The target was HicA, the toxin of a bacterial toxin–antitoxin pair, and the binder was a nanobody.

Target sequence: MTSFKPKEVVKILRKLGFTEKRQKGSHLIMYNPNSNITIPVPMHSKDLKKGLLKGIIKDAESTEKEFLKLK

Starting nanobody: QVQLQESGGGLVQAGGSLRLSCAASGSSSGIDLMGWYRQAPGKQREFVAISGDGENVYAGSVKGRFTISRDNAKNTVYLQMNSLEPEDTAVYYCNVQDPDDRYWGQGTQVTVSA

Predicted complex (target, then binder):
Amino acid sequence: MTSFKPKEVVKILRKLGFTEKRQKGSHLIMYNPNSNITIPVPMHSKDLKKGLLKGIIKDAESTEKEFLKLK
Amino acid sequence: QVQLQESGGGLVQAGGSLRLSCAASGSSSGIDLMGWYRQAPGKQREFVAISGDGENVYAGSVKGRFTISRDNAKNTVYLQMNSLEPEDTAVYYCNVQDPDDRYWGQGTQVTVSA
């Protein structure tokens, strides 16, 4: 599974229609007003763990292929 | 692995109140966020509320009626639901996030009768 950093995930989520709702402590809260989905993204410099990344991709109603395309 | 156990659901009349609880157990590198989602029949799962290190975040449809709170010593999140409406009828799911993964509970049914 390809690795993604938090800032890359935020950028991809913006392309998918998410907007920044606010930063909550160490997490950026991303919200899609069309789907009513909220995704907290931990904002650190390391790659996201694979389990968390898979969960984010699923909750964004997307695929790893689409995330790779939008990177 | 984190295990989640919801409780507190049930049947209530419109205008009534319920309090949901979700206890997290098992091993974790540290729970970051705990929250609630809901899914009504025939609809997509939707965000309700999330609690973490800062201000709580609520969906617009529940703001002012629902209150999320968290007991970090017990790794437990609560959802106080006041002024319930039939439109709040759904299965309510607990959601927990740590650095490694996102975890979901099995859900607890809330039914609000007119």
């Amino acid at each position: 599974m390809t690795s993604f950093k938090p800032k890359e995930v935020v950028k991809i989520l913006r392309k998918l229609g998410f907007t920044e709702k606010r930063q909550k402590g160490s997490h950026l809260i991303m919200y899609n007003p069309n789907s009513n989905i909220t995704i907290p993204v931990p904002m650190h410099s390391k790659d996201l763990k694979k389990g968390l990344l898979k969960g984010i991709i699923k909750d964004a109603e997307s695929t790893e292929k689409e995330f790779l395309k939008l990177k | 692995q984190v295990q989640l156990q919801e409780s507190g659901g049930g049947l209530v009349q419109a205008g009534g109140s319920l309090r949901l609880s979700c206890a997290a157990s098992g091993s974790s590198s540290g729970i970051d966020l705990m929250g609630w989602y809901r899914q009504a029949p025939g609809k997509q799962r939707e965000f309700v509320a999330i609690s973490g290190d800062g201000e709580n975040v609520y969906a617009g449809s529940v703001k002012g009626r629902f209150t999320i709170s968290r007991d970090n010593a017990k790794n437990t999140v609560y959802l106080q639901m006041n002024s319930l409406e039939p439109e709040d009828t759904a299965v309510y799911y607990c959601n927990v996030q740590d650095p490694d993964d996102r975890y979901w509970g099995q859900g607890t049914q809330v039914t609000v009768s007119a």

The site spanned a basic strand and its adjoining loop (target K21 to H27), a strand carrying T38 and P40, a loop with H44 and K49, and a helix with L52, G55, K58 and D59. Residues were numbered sequentially along each chain, not by an antibody scheme. All structures and binding effects were computed, not measured. Each variant changed the nanobody and was compared with the baseline, the best design up to that point.

The first variant made two changes in CDR2, S51E and E55L. S51 had no steady target contact, while E55 formed a salt bridge with target R22 and a backbone hydrogen bond to target K24. Predicted affinity showed no real departure from the baseline, which was kept. E51 found no steady partner, and L55 lay against target R22 and I29 in a shifted pose. New packing may have offset the lost salt bridge, though contacts also changed elsewhere.

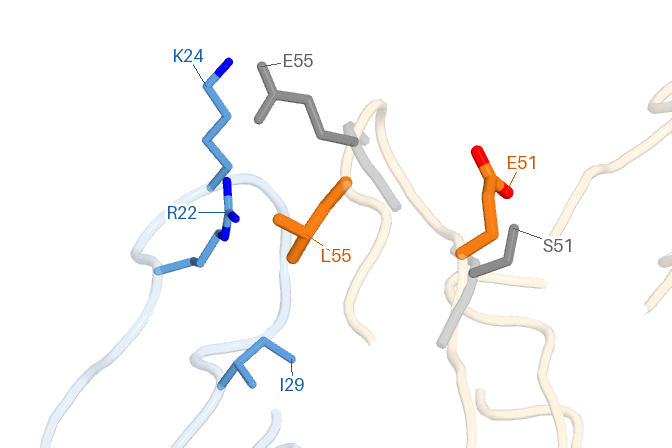
S51E and E55L with target R22, K24 and I29; old side chains are gray, new ones orange and target residues blue. Each close-up shows one of several predicted models, with close polar atoms joined by dashes; the text counts only contacts that most of the models share.

G54K and Q97V came next. G54 only grazed target K24, whereas Q97, in CDR3, hydrogen-bonded to the backbone of target P40 and rested against target L52. Engineered into the baseline, the pair greatly loosened predicted binding and was dropped. No reliable pose emerged. Valine could not have made the glutamine's side-chain hydrogen bond, but losing a flexible glycine may also have mattered.

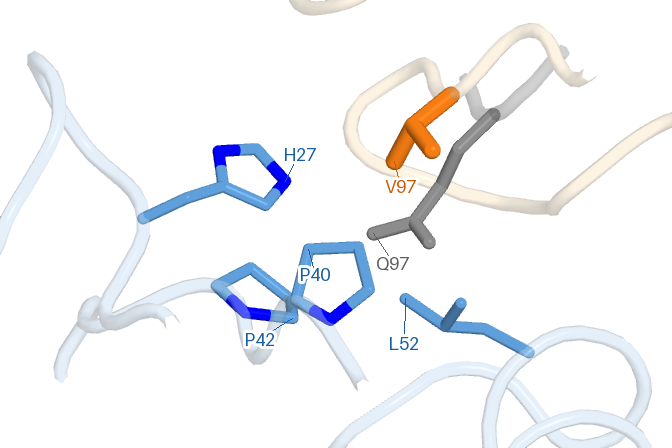
Q97V with target H27, P40, P42 and L52.

R102F replaced a CDR3 arginine that lay against target L52 and G55 and formed a salt bridge with target D59. The change seemed to hurt modelled binding badly and was not kept. The nanobody could not be placed with confidence. Phenylalanine offered bulk but no charge, so the missing salt bridge was a plausible cause.

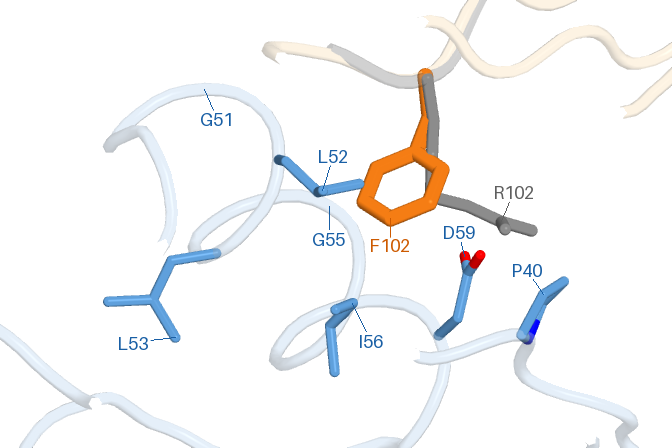
R102F, overlaid on the baseline pose, with target L52, G55 and D59.

D101E and R102H changed that arginine together with its neighbour, which touched target G51. Computed binding deteriorated sharply, and the baseline stood. There was no trustworthy pose to inspect. Histidine, shorter and mostly neutral, probably paired poorly with target D59, although its effect could not be separated from that of D101E.

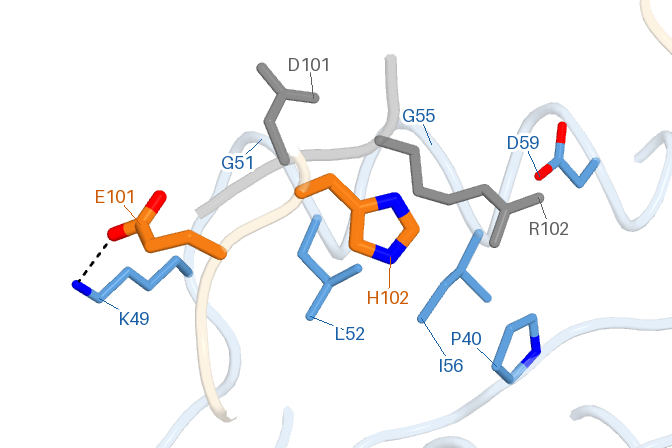
D101E and R102H with target K49, G51, L52 and D59.

Q97T and D100I altered two CDR3 residues that met target L52: Q97 by packing, alongside its hydrogen bond to target P40, and D100 through a backbone-to-backbone hydrogen bond. Predicted binding afterwards was far weaker, and both changes were discarded. The pose was uncertain. Two β-branched side chains might have distorted the loop.

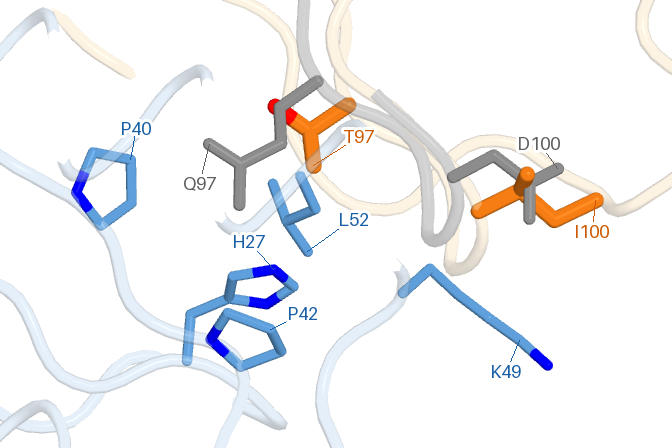
Q97T and D100I with target P40, K49 and L52.

D32E in CDR1 was combined with V57D in CDR2. D32 had rested against target H27, and V57 against target K21. Predicted affinity showed a large improvement, and this variant became the baseline. E32 hydrogen-bonded to target S26 and H27 and to the S26 backbone, while D57 formed salt bridges with target K21, R22 and K24. The pose shifted: framework Q44 gained a hydrogen bond to the backbone of target K58, and nanobody Y37 and Q97 lost theirs to target T38 and P40. Longer reach at 32 and a negative charge amid the basic cluster both offered likely reasons, but this variant could not apportion the gain.

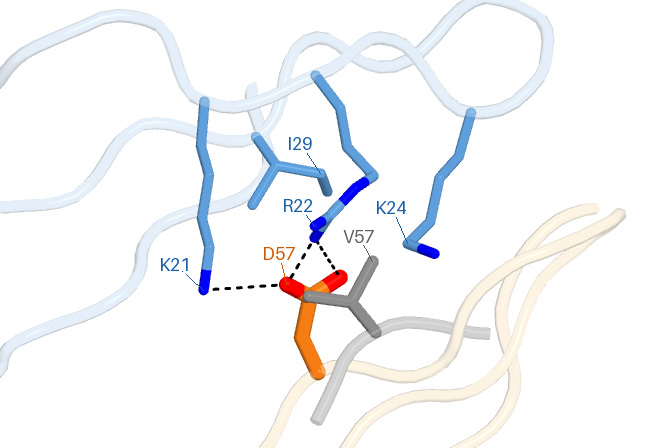
V57D with target K21, R22, K24 and I29.

R102S shortened the arginine, which in the new baseline still touched target L52 and paired with target D59. Built into this design, serine loosened predicted binding severely and was rejected. No dependable pose was found. Serine presumably lacked both the length to cover the leucine and the charge to engage the aspartate.

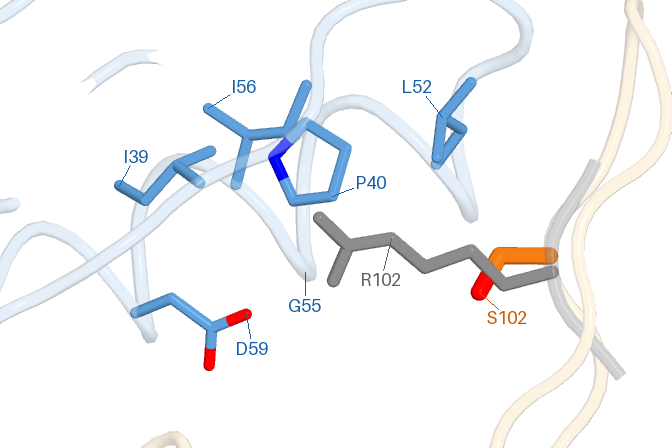
R102S with target L52, G55, I56 and D59.

E55I and R102F replaced two charged residues with hydrophobic ones. E55 had paired with target R22 and made a backbone hydrogen bond to target K24; R102 had met target L52 and D59. The pair seemed to do great harm to computed binding and was set aside. The model gave no reliable contacts. R102F alone had been damaging earlier, so E55I was not necessarily to blame.

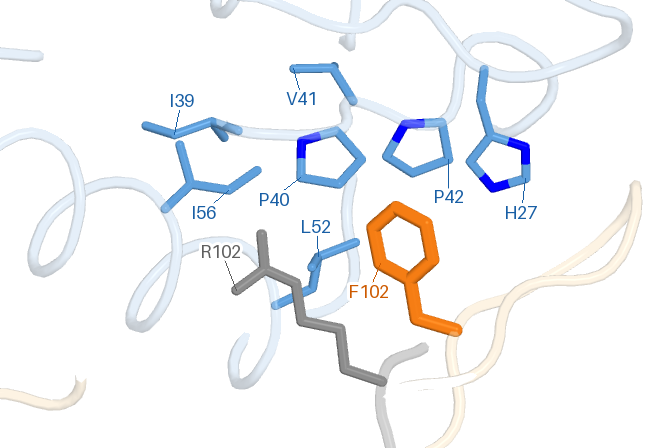
R102F with target P40, L52 and I56.

N56A trimmed a CDR2 residue that only brushed target K24. Predicted binding improved, and the change entered the baseline. A56 likewise made little contact, but nearby nanobody D53 now leaned on target K24 and hydrogen-bonded to the backbone of target G25, while nanobody D100 left target K49. The benefit was probably indirect, with alanine letting CDR2 settle differently.

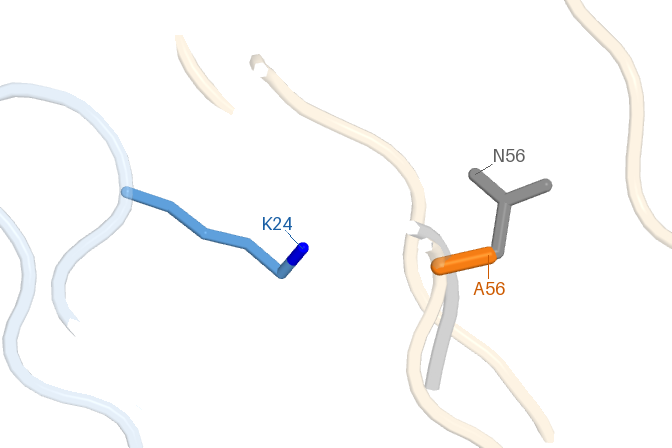
N56A with target K24.

D53Y and R102M followed. D53 had engaged target K24 and G25, and R102 had kept its contacts with target L52 and D59. Modelled binding was much weaker, so neither was retained. No confident placement was obtained. Methionine could not form a salt bridge, and tyrosine may have crowded the target loop; either could have contributed.

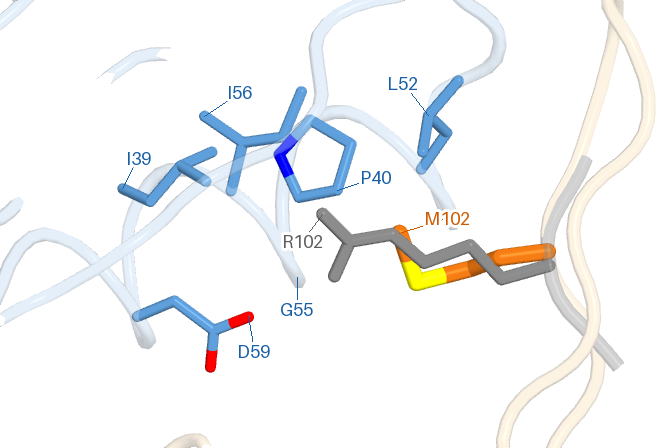
R102M with target L52, G55, I56 and D59.

D98Y and D100E changed two CDR3 aspartates. D98 had a backbone hydrogen bond to target H27, and D100 by now had a salt bridge with target K46. Predicted affinity rose, making this the new baseline. Y98 kept the backbone bond, while E100 lost the salt bridge and merely skimmed target K49 and L52. Elsewhere, nanobody Q44 packed against target K58, and R102 gained a hydrogen bond to the backbone of target G55. The changed residues' own contacts did not explain the gain, which may have come from a small loop adjustment.

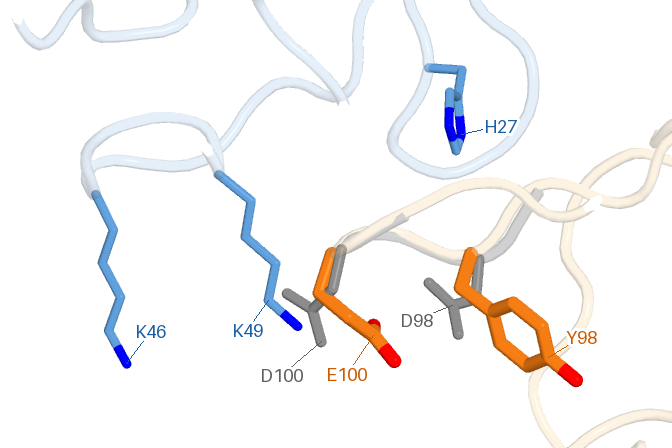
D98Y and D100E with target H27, K46 and K49.

Y98Q then replaced the tyrosine, whose only steady contact was that backbone bond to target H27. Introduced into the baseline, glutamine loosened predicted binding, and Y98 stayed. Q98 scarcely reached H27, though nanobody I50 gained contact with target K24. Since aspartate and tyrosine had both supported the bond, the side chain probably mattered through how it positioned the backbone.

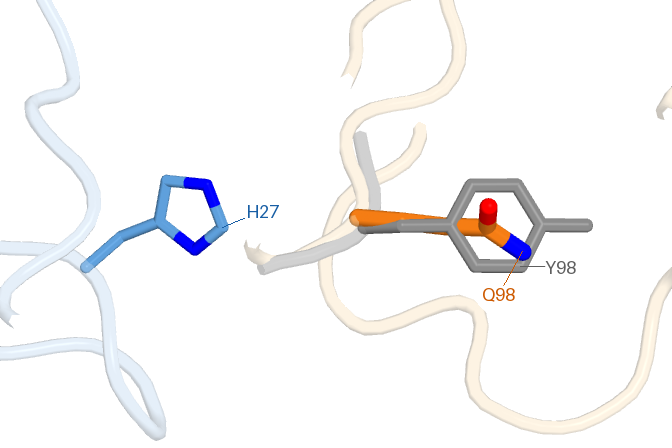
Y98Q with target H27.

L33I in CDR1 was paired with P99G in CDR3. L33 had nestled among target K24, H27 and P40, and P99 had made a backbone hydrogen bond to target H44. The changes seemed to hurt computed binding greatly and were dropped. I33 touched only H27, and G99 lost the H44 bond. Hydrogen bonds from nanobody Q44, Y98 and R102 also disappeared, although E100 reached target H44 and D101 paired with target K49. A poorer fit for isoleucine, a floppier CDR3, or both could have been responsible.

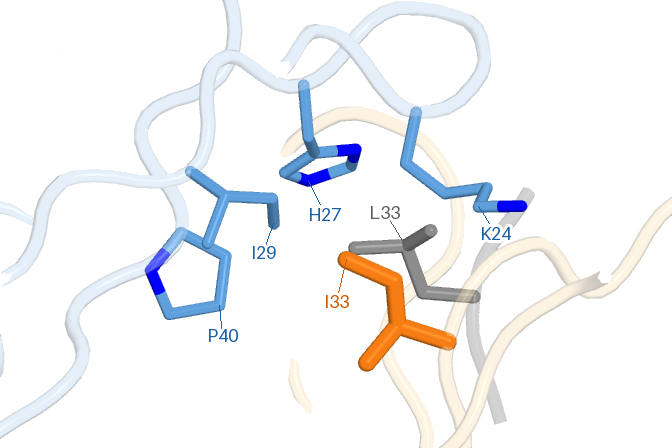
L33I with target K24, H27, I29 and P40.

D57N exchanged the aspartate bridging target K21, R22 and K24 for its neutral amide. Predicted binding deteriorated steeply, and D57 was retained. N57 touched only target I29, and nanobody D53 lost its bond to target G25. Because the two side chains were nearly the same size, the result pointed to charge as the important property at 57.

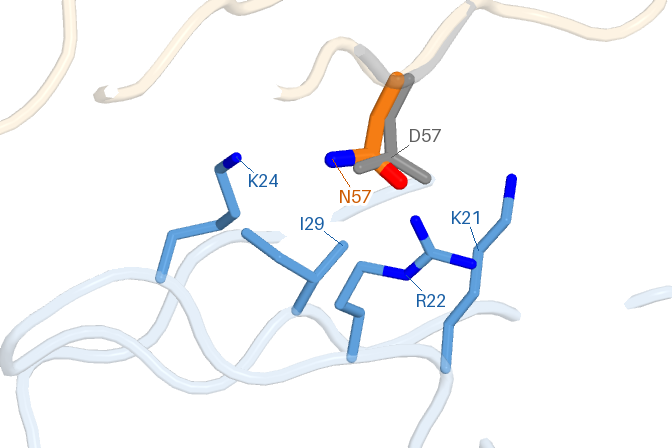
D57N with target K21, R22, K24 and I29.

D53T and E100Y were tried together. D53 had contacted target K24 and the G25 backbone, while E100 lay at the fringe of target K49 and L52. Binding afterwards was predicted to be weaker, and the baseline held. T53 made a backbone hydrogen bond to target K24, and Y100 lay against target H44. Nanobody D101 paired with target K49, but R102 traded its bonds to target G55 and D59 for one to the P40 backbone. That trade may have outweighed the new contacts.

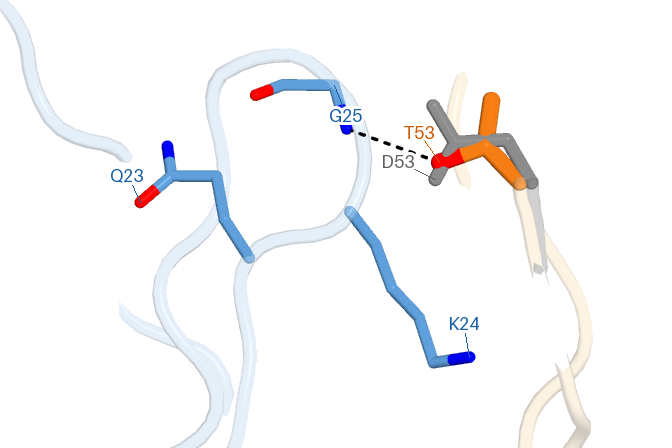
D53T with target Q23, K24 and G25.

R102Q put a neutral polar residue in place of the arginine that engaged target L52, G55 and D59. Predicted affinity fell far below the baseline, and the change was rejected. Q102 still lay against L52 but made neither polar contact. New links from nanobody Q97 to target H27 and from D101 to target K49 did not compensate, suggesting that packing at 102 was insufficient without arginine's charge and reach.

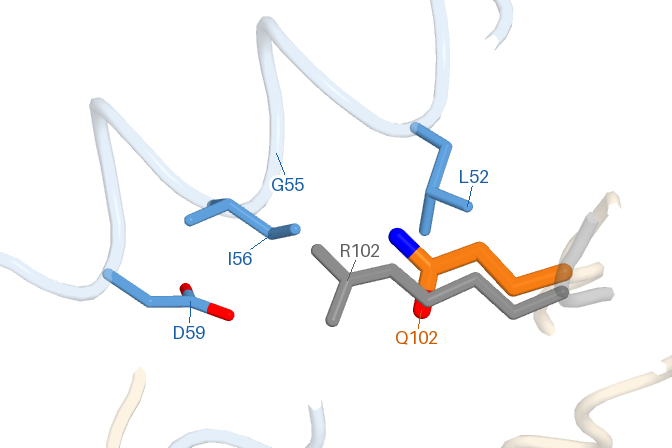
R102Q with target L52, G55, I56 and D59.

E32Y and D57S changed the glutamate bonded to target S26 and H27 and the aspartate paired with target K21, R22 and K24. Engineered into the baseline, they loosened modelled binding drastically and were not kept. No credible pose resulted. Given D57N, the lost charge at 57 could have sufficed, leaving the effect of tyrosine unresolved.

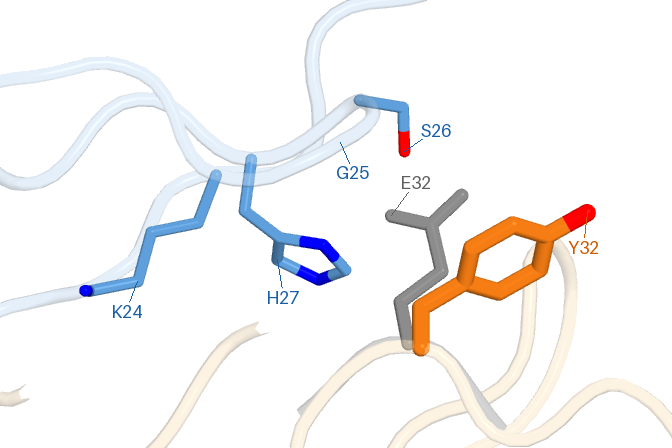
E32Y, overlaid on the baseline pose, with target K24, G25, S26 and H27.

P99G and R102F replaced the proline whose backbone bonded to target H44 and the arginine lying along the target helix. The pair seemed to hurt predicted binding severely, and the baseline remained. The complex could not be modelled confidently. This agreed with the earlier phenylalanine variants and revealed little about glycine alone.

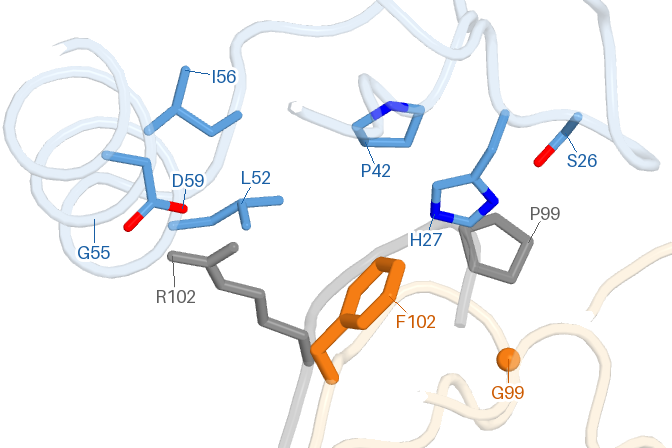
P99G and R102F, overlaid on the baseline pose, with target H27, P42, L52 and D59.

The best design overall carried D32E, N56A, V57D, D98Y and D100E. It was predicted to bind far better than the start, with a confidently modelled interface.

Final nanobody: QVQLQESGGGLVQAGGSLRLSCAASGSSSGIELMGWYRQAPGKQREFVAISGDGEADYAGSVKGRFTISRDNAKNTVYLQMNSLEPEDTAVYYCNVQYPEDRYWGQGTQVTVSA

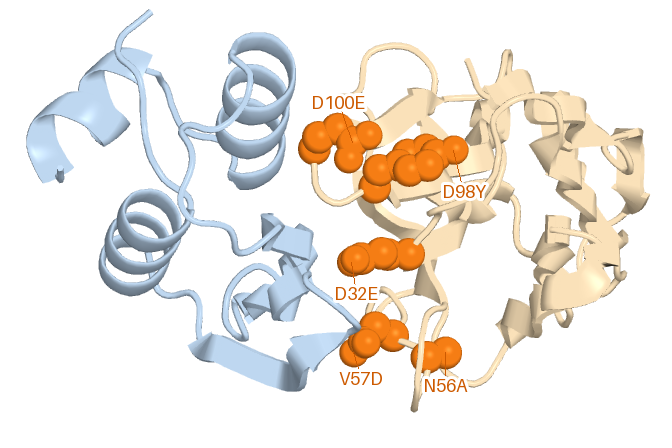
The whole final complex, with the target pale blue, the nanobody pale orange and side chains that differ from the start as orange spheres.

Overall, the predictions favored a binder that matched two oppositely charged patches on HicA. Facing target K21, R22 and K24, they favored an acidic CDR2, above all aspartate at 57, with alanine preferred to asparagine at 56. E55 appeared more negotiable, at least alongside S51E. Facing target L52, G55 and D59, they favored arginine at 102, where every variant carrying a replacement fared far worse.

Between these patches, the favored nanobody offered a long hydrogen-bonding glutamate at 32 to target S26 and H27, and a hydrophobic leucine at 33 to target K24, H27 and P40, although neither position was tested alone. Its Y98 and P99 presented the CDR3 backbone to target H27 and H44, while framework Q44 and F47 met target K58 and T38. The predictions argued most clearly against neutralizing 57 or replacing R102, and more tentatively against CDR3 changes that disturbed those backbone hydrogen bonds.